# Designing a nanobody against Pseudomonas immunity protein 50

The target is immunity protein 50 of a Pseudomonas polymorphic toxin system, possibly one domain of it: MSNLNSYPDASELFEFFCTEPSFFDGEKGHFAYEISVGSEGVLIFSFSVVEGWVQTVLKFKDNVVTKFLSEGISEVWISTGTDNALCARGGFNGSTVALRLRVYPDLCIDWSILED

The starting nanobody, numbered sequentially along its chain, is: QVQLVETGGGLVQTGGSLRLSCKASGRTSSIAVVGWFRQAPGKERDFVAKISWSDGTTTYADSVKGRFTISRDNASNMVYLLMNNLKPEDTAVYYCAADRVYSSLLNSPDDYDYWGQGTQVTVSS

The predicted pose of the binder on its target:
């Protein structure tokens, strides 16, 4: 698997997450965003441009509730409309992996792997 | 993908010093953070210290701040934990851990994907 072919720029990501990245490594294009969810939850969204992966981690009271990382991601974009969502897509022969992430009005993390 | 091996544990007297080493091998270019955890008998693994792979930023648990120093040797893929002024409550198995994602909030064992086998540190009275 190779790098991301497309991804949102820093201003688009700032507008979507309402924060700067908590981590950045320019050589790998590693970004991590930390987003509060309610009073005791944290969403960590991270990706690597060079390595082509995307990860979501949801923590509640310091405990990991979900953790999912997919390699083989080729594109990340922000979908606008009724609600804004961060979307990612990639694939292996015969299957498509997809993420739809909504942070507002409430959190929804929707990963899927579907056969083509 | 990433293998971690700790060395340097042993028996030391109260007030003494010990240096733990962690050798990373395999796909080490994907590492963003290395940390040390410890587990005393009957207790959960507790955070000790971590170091960011990209800029060298260090974070310490309050119980070890000022006594322990984490450092990294870029040339050898080594991470060290220098432990000074050791106390009996520092007795534990010490684990090296690594992850491909850095965040200031990643201080729990569940946050780390790669682990070493652990090395015993025993501090006698």
């Amino acid at each position: 698997m190779s790098n991301l072919n497309s991804y949102p720029d820093a201003s688009e990501l700032f507008e979507f997450f309402c924060t700067e990245p908590s981590f950045f490594d320019g050589e790998k294009g590693h970004f991590a965003y930390e987003i509060s969810v309610g009073s005791e939850g944290v969403l960590i969204f991270s990706f690597s441009v060079v390595e082509g992966w995307v990860q979501t981690v949801l923590k509640f009271k310091d405990n990991v509730v979900t953790k999912f990382l997919s390699e083989g991601i080729s594109e990340v974009w922000i979908s606008t409309g009724t609600d804004n969502a961060l979307c990612a897509r990639g694939g292996f022969n015969g299957s498509t992996v997809a993420l739809r992430l909504r942070v507002y009005p409430d959190l929804c993390i929707d990963w899927s792997i579907l056969e083509d | 993908q990433v293998q971690l091996v700790e060395t340097g544990g042993g028996l030391v007297q109260t007030g003494g010093s010990l240096r733990l080493s962690c050798k990373a091998s395999g796909r080490t270019s994907s590492i963003a953070v290395v940390g040390w955890f410890r587990q005393a008998p009957g207790k959960e693994r507790d955070f000790v210290a971590k170091i960011s792979w990209s800029d060298g930023t260090t974070t310490y648990a309050d119980s070890v701040k000022g006594r322990f120093t984490i450092s990294r040797d870029n040339a050898s893929n080594m991470v060290y934990l220098l432990m000074n002024n050791l106390k009996p409550e520092d007795t534990a198995v010490y684990y090296c851990a690594a992850d491909r994602v850095y965040s200031s909030l990643l201080n729990s064992p569940d946050d780390y994907d790669y682990w070493g086998q652990g090395t015993q540190v025993t501090v006698s009275s």

All structures and effects on binding described here are computed, not measured.

## CDR3 and the strands around target Ile44

Problem: May I ask whether L106F is bad news for predicted binding?

Solution: No, it is very good news, and the variant becomes the parent sequence. The starting design has no reliable placement on the target, whereas Phe106 in CDR3 settles against target Ile44 and Val57. The broad aromatic ring probably covers these hydrophobic strand residues better than leucine can.

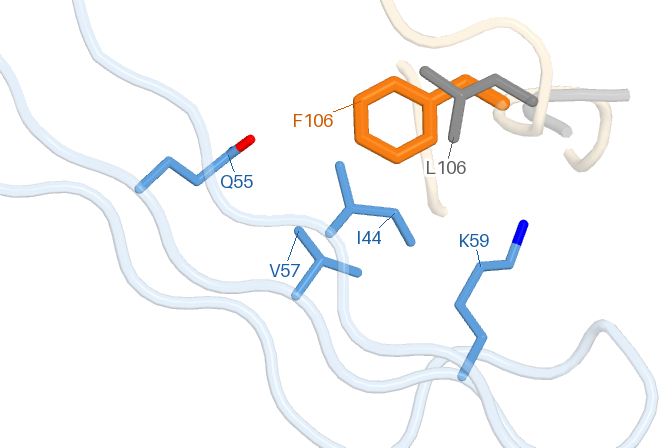
L106F beside target Ile44, Gln55, Val57 and Lys59, with the old side chain gray, the new one orange and target residues blue. Each close-up shows one of several predicted models, with close polar atoms joined by dashes; only those that persist from model to model count as bonds in the text.

Problem: Is R27Q+L105Y+D113S worth synthesizing if my goal is tighter binding?

Solution: Likely so: predicted binding improves, and all three mutations are carried forward. In CDR3, Tyr105 keeps leucine's packing against target Glu34 and Val42 and its backbone hydrogen bond to Lys59, while binder Ser103 takes over the contact with target Ile44. Position 27 in CDR1 gives up a salt bridge to target Glu71, and position 113 in CDR3 gives up one to Lys67. Those charge pairs seem dispensable, though no single mutation can be credited.

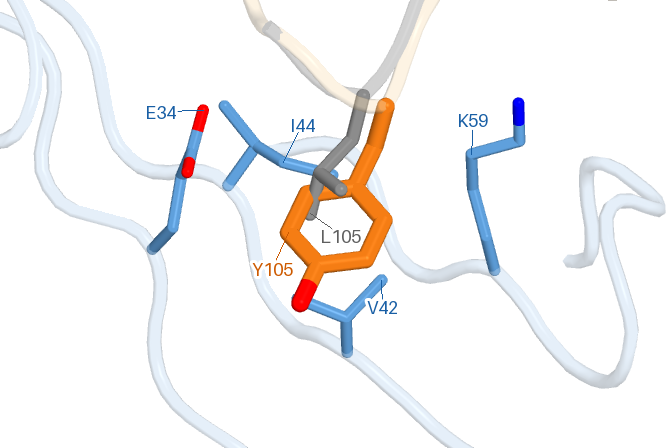
L105Y with target Glu34, Val42, Ile44 and Lys59.

## The Asp62 loop and the Phe23 side of the target

Problem: Does S108N compromise recognition of the target?

Solution: Yes, predicted recognition suffers, so the parent sequence stays. Ser108 in CDR3 only grazes target Lys59 and Asp62, while the longer asparagine hydrogen-bonds to both the backbone and side chain of Asp62. Binder Ser30, however, loses its backbone hydrogen bond to target Lys28. The contacts alone do not explain the net loss.

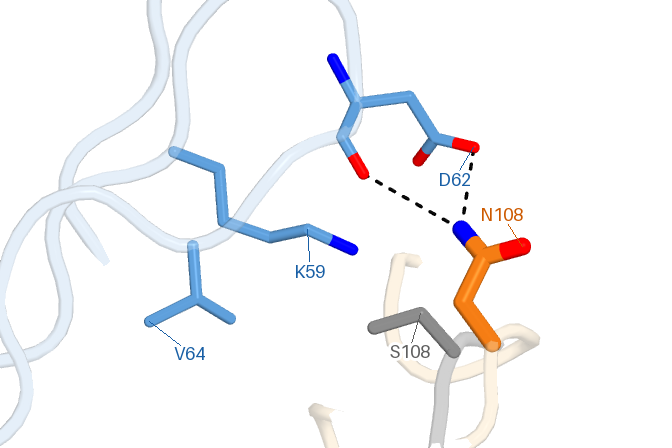
S108N with target Lys59, Asp62 and Val64.

Problem: Should I expect A32G to leave binding intact, or change it?

Solution: Expect a change for the worse, and the mutation is set aside. Ala32 in CDR1 brushes target Lys28 and His30, and glycine brushes Phe23 and Lys28. Binder Val101 moves from target Gln55 to Ser46, binder Asp99 pairs with target Lys67, and the bond from binder Ser30 to target Lys28 disappears. Removing the methyl group may let the loops shift.

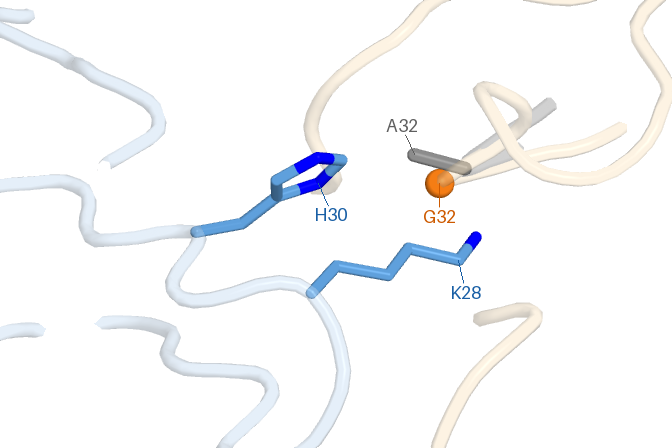
A32G with target Lys28 and His30.

Problem: Is binding preserved in the A32L+S52P+S108D+Y112I variant?

Solution: No, predicted binding falls sharply. The four original binder residues make only glancing contacts, yet the variant has no dependable pose. Proline might distort CDR2, or Asp108 might repel target Asp62, but the cause cannot be separated out.

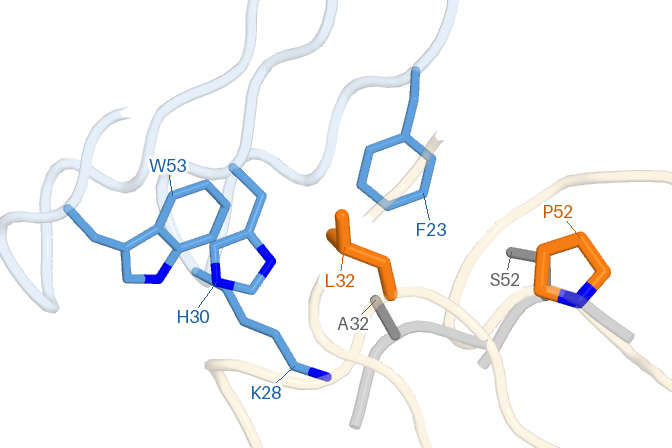
A32L and S52P with target Phe23, Lys28, His30 and Trp53.

Problem: Would D99E be bad news for binding?

Solution: Yes, the prediction is worse than for the parent sequence. Asp99 in CDR3 hardly reaches target Lys67, and glutamate, one carbon longer, forms a salt bridge with it. Binder Ser30 again loses its bond to target Lys28. An exposed charge pair may gain little, since both partners must shed water.

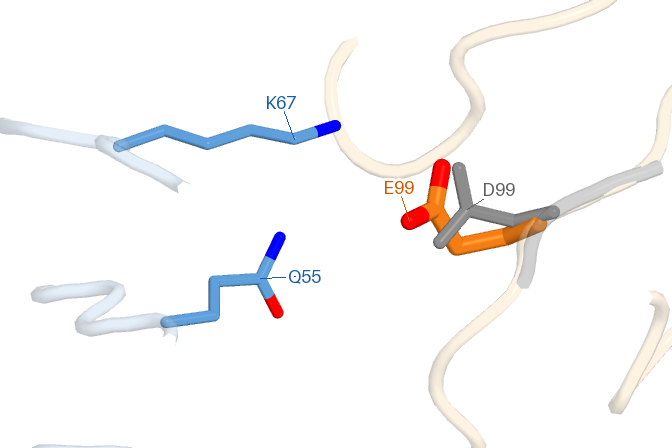
D99E with target Gln55 and Lys67.

Problem: If I want tighter binding, should I synthesize Y102P?

Solution: No, it is predicted to bind far more weakly. Tyr102 in CDR3 rests against target Phe23, and with proline the binder cannot be placed reliably. Proline removes an aromatic ring and restricts the backbone, which the loop may not accommodate in this sequence.

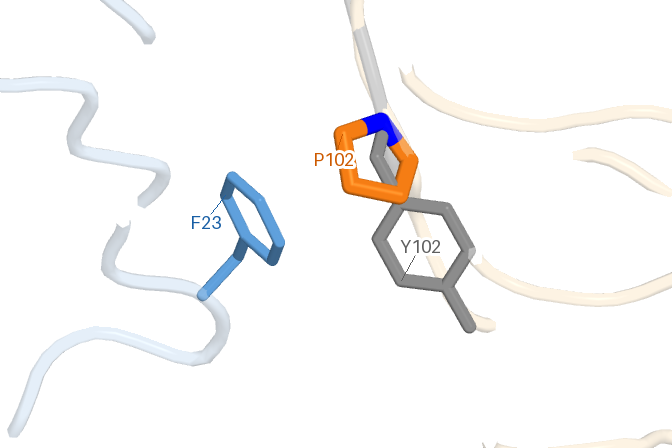
Y102P with target Phe23.

Problem: Does A32G+D99E+Y102P+S108N compromise recognition?

Solution: No, predicted recognition improves greatly, and this becomes the parent sequence, even though each mutation does harm alone. Pro102 packs against target Phe23 as tyrosine did, now joined by binder Val101. Glu99 hydrogen-bonds to target Gln55, Asn108 again makes both bonds to target Asp62, and Gly32 has no lasting contact.

In CDR1, Ser29 and Ser30 gain hydrogen bonds to target Glu51. Binder Ser30, Ser54 and Val101 release target Lys28, Asp25 and Trp53, respectively. A flexible glycine and a rigid proline may together allow a loop arrangement that suits the new polar groups, but the gain belongs to the set.

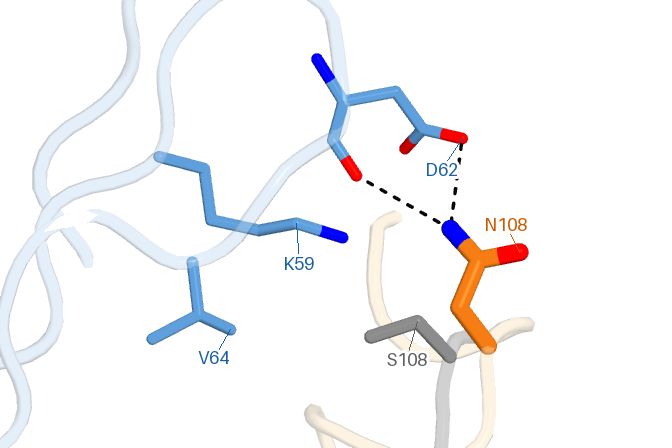
S108N with target Lys59, Asp62 and Val64.

## The middle of CDR3

Problem: Should I expect S54R+E99T+S104Y+Y105N to leave binding intact?

Solution: No, expect a large change for the worse, with no trustworthy pose. In the parent sequence, Ser54 in CDR2 lies against target Phe23, Glu99 bonds to Gln55, Ser104 skims Glu34, and Tyr105 covers Glu34 and Val42. Enlarging both serines while shortening the other two residues could create crowding and gaps at once.

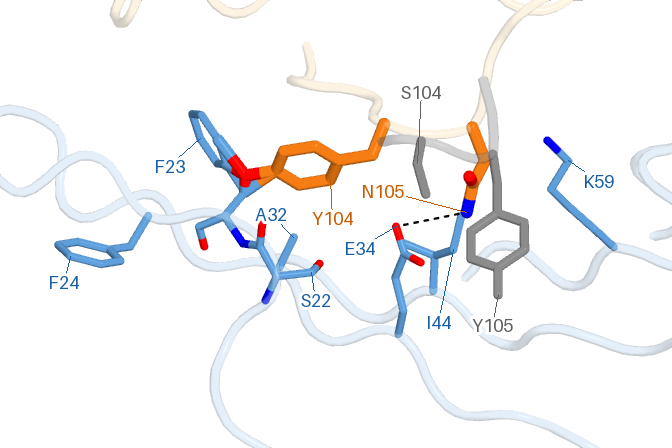
Y105N and S104Y with target Phe23, Ala32, Glu34, Ile44 and Lys59.

Problem: Does R100W+V101F+S104H preserve binding?

Solution: No, predicted binding is greatly reduced, and the placement becomes uncertain. Binder Arg100 lies along target Trp53 and Leu69 and forms a salt bridge with Glu71, a pairing tryptophan cannot make. Binder Val101 fits among target Phe23, Ala32 and Ser46, where phenylalanine may be too large. His104 adds further bulk near target Glu34.

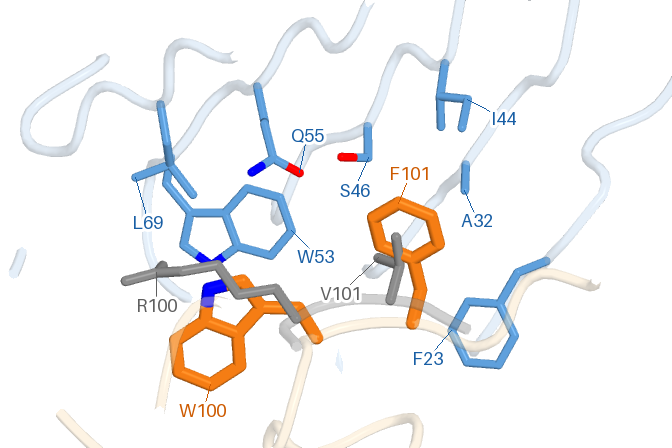
V101F and R100W with target Phe23, Ala32, Ser46, Trp53 and Leu69.

Problem: I would like to ask whether R100S+S103A+Y112R is bad news.

Solution: Yes, predicted binding is far worse, and no clear pose emerges. Serine has neither the reach nor the charge of Arg100, and alanine lacks the hydroxyl with which Ser103 can bond to target Glu34. Arg112 puts a positive charge where tyrosine grazed target Lys67. Any of these could contribute.

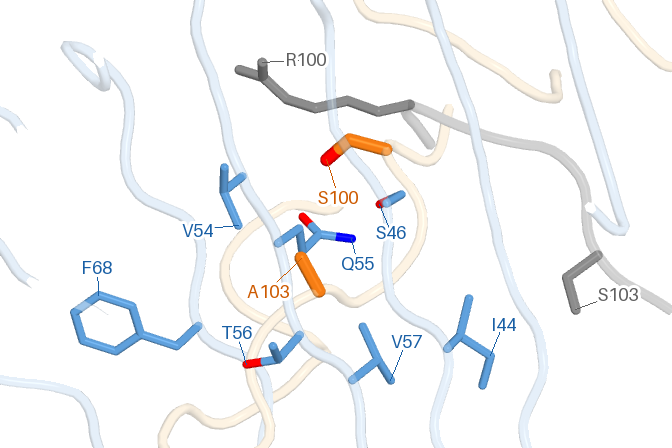
R100S and S103A, laid onto the parent sequence's pose, with target Ile44, Ser46, Gln55 and Val57.

Problem: Is E99I worth synthesizing for tighter binding?

Solution: No, it is expected to bind much worse. Isoleucine cannot make glutamate's hydrogen bond to target Gln55 and finds no stable contact. Although binder Phe106 gains packing on target Val57, binder Asp110 leaves target Val64, and binder Asp111 and Ser113 lose hydrogen bonds to target Lys67. Glu99 therefore seems to help position the far end of CDR3.

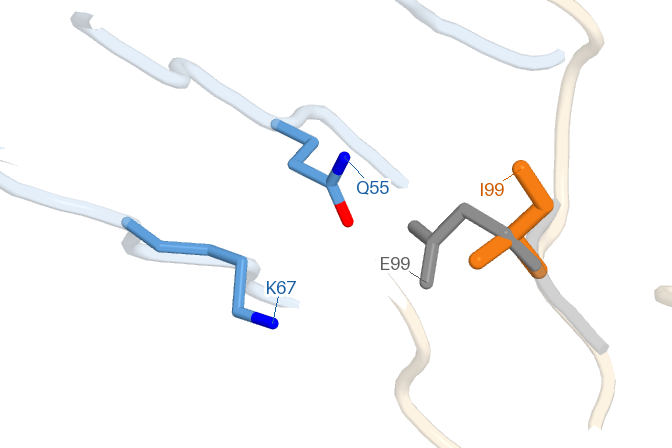
E99I with target Gln55 and Lys67.

## The surface from target Lys59 to Glu71

Problem: Does Q27R+F106L+D111L compromise recognition?

Solution: Yes, predicted recognition is badly compromised. Arg27 keeps glutamine's contact with target Met1 and adds a salt bridge to Glu71, but Leu106 loses the packing on target Ile44. Leu111 keeps the backbone bond to target Lys67 and trades a salt bridge with Lys59 for packing on Val57 and Val64. Among other shifts, both CDR1 bonds to target Glu51 vanish. The loss fits the earlier preference for Phe106, without isolating it.

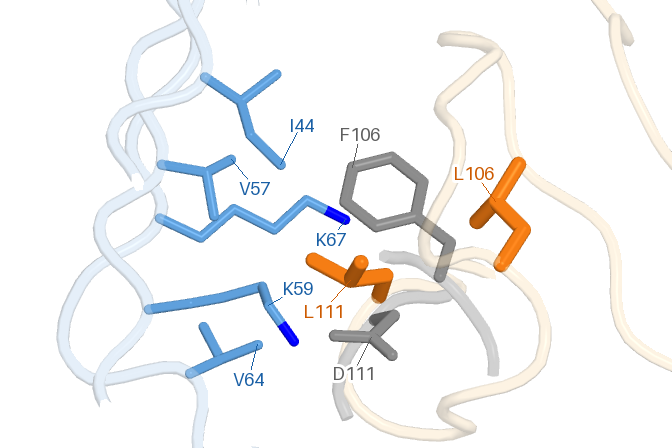
D111L and F106L with target Ile44, Val57, Lys59, Val64 and Lys67.

Problem: Should I expect P102F+F106Y+D110Y+S113E to change binding?

Solution: Yes, expect it to become much worse. Phe102 and Tyr106 retain the packing on target Phe23 and Ile44. Tyr110, however, loses aspartate's contact with target Val64 and backbone bond to Lys67, and Glu113 loses serine's bond to Lys67. Binder Ser30 and Asn108 each drop a hydrogen bond, while Glu99 pairs with target Lys67. The larger side chains may displace this end of CDR3.

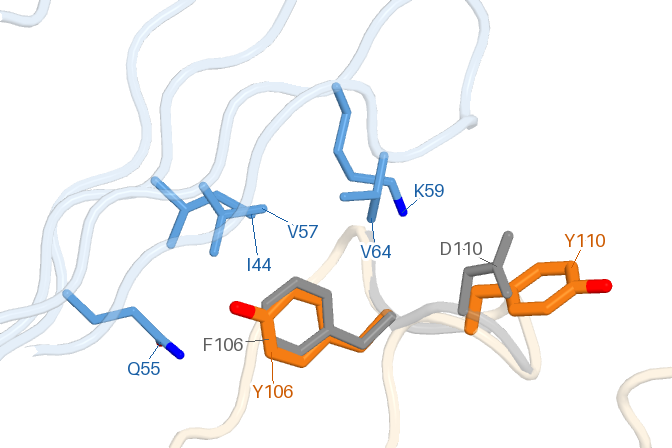
F106Y and D110Y with target Ile44, Gln55, Val57, Lys59 and Val64.

Problem: Is binding preserved with S103F+D110E+Y112R+S113D?

Solution: No, predicted binding drops steeply, leaving no credible pose. Phe103 puts a bulky ring where serine hydrogen-bonded to target Glu34. The other three mutations alter size or charge beside target Lys67, to which binder Asp110 and Ser113 were bonded. Their separate effects are unknown.

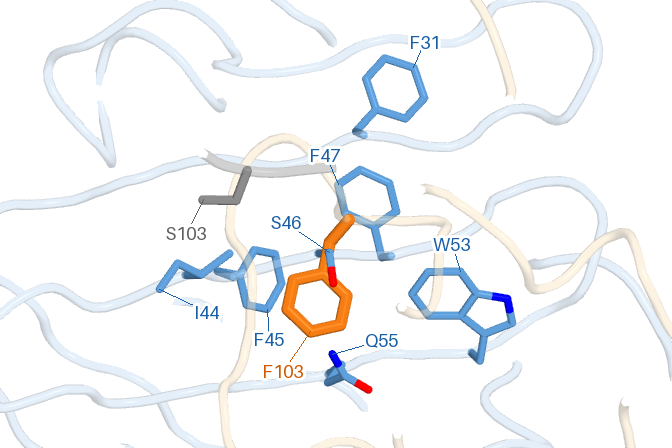
S103F, laid onto the parent sequence's pose, with target Phe31, Ile44, Ser46, Trp53 and Gln55.

Problem: May I ask whether S113D alone is bad news?

Solution: Yes, predicted binding weakens. Aspartate turns serine's hydrogen bond with target Lys67 into a salt bridge, but binder Glu99 loses target Gln55 and binder Arg100 loses its pairing with target Glu71. The added charge may push nearby Glu99 aside and disturb the loop.

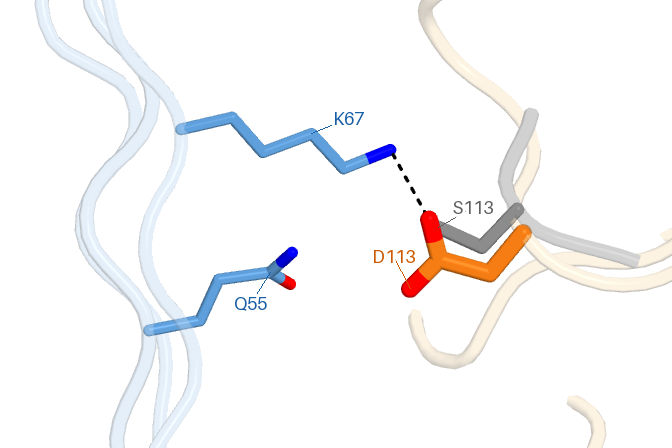
S113D with target Gln55 and Lys67.

Problem: Is S29H+R100E+S104T worth synthesizing if I want tighter binding?

Solution: No, the prediction is far worse, without a well-defined pose. Glu100 reverses the charge facing target Glu71, which probably causes repulsion. His29 replaces a serine bonded to target Lys28 and Glu51, and Thr104 adds a methyl group near target Glu34, so the blame may be shared.

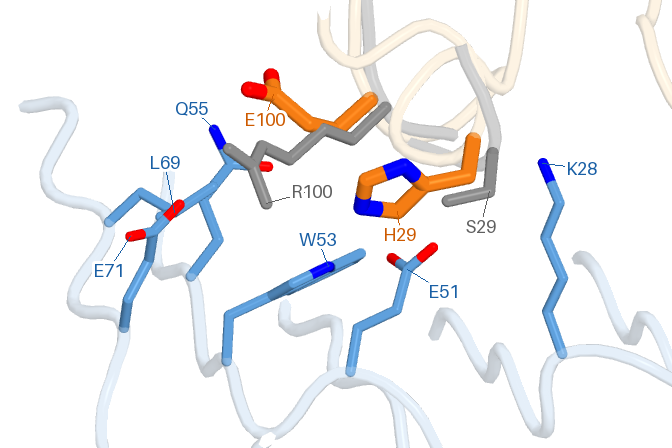
R100E and S29H with target Lys28, Glu51, Trp53, Leu69 and Glu71.

## What the target wants from a binder

The best design comes from the eighth trial and carries R27Q+A32G+D99E+Y102P+L105Y+L106F+S108N+D113S. It has a confidently modelled interface and far better predicted binding than the start.

Its sequence is: QVQLVETGGGLVQTGGSLRLSCKASGQTSSIGVVGWFRQAPGKERDFVAKISWSDGTTTYADSVKGRFTISRDNASNMVYLLMNNLKPEDTAVYYCAAERVPSSYFNNPDDYSYWGQGTQVTVSS

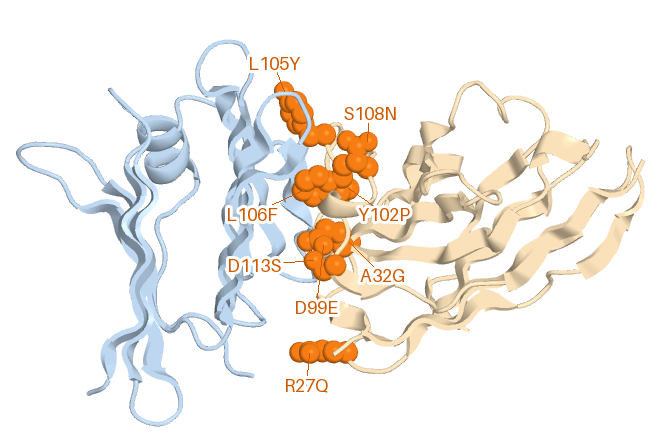
The whole final complex, with the target pale blue, the binder pale orange and side chains that differ from the start as orange spheres.

The predictions favor a CDR3 that lies across the target's strands. Phe106 against target Ile44 and Glu99 bonded to target Gln55 have the clearest support from single mutations. Also present are compact Val101 and Pro102 on target Phe23, aromatic Tyr105 on Glu34 and Val42, and long, positive Arg100 spanning Trp53, Leu69 and Glu71.

Around this core, the favored design uses small polar side chains: Ser29 and Ser30 for target Glu51, Ser103 for Glu34, Asn108 for Asp62, Asp110 for Val64 and Lys67, Asp111 for Lys59, and neutral Ser113 for Lys67. Gly32, Glu99, Pro102 and Asn108 are best kept together.

The predictions argue against isoleucine at binder position 99 and against adding salt bridges to target Lys67 for their own sake. Replacing Arg100 or adding bulk at binder positions 101, 103, 104 and 110 also looks unfavorable, although those changes are tested only in combinations.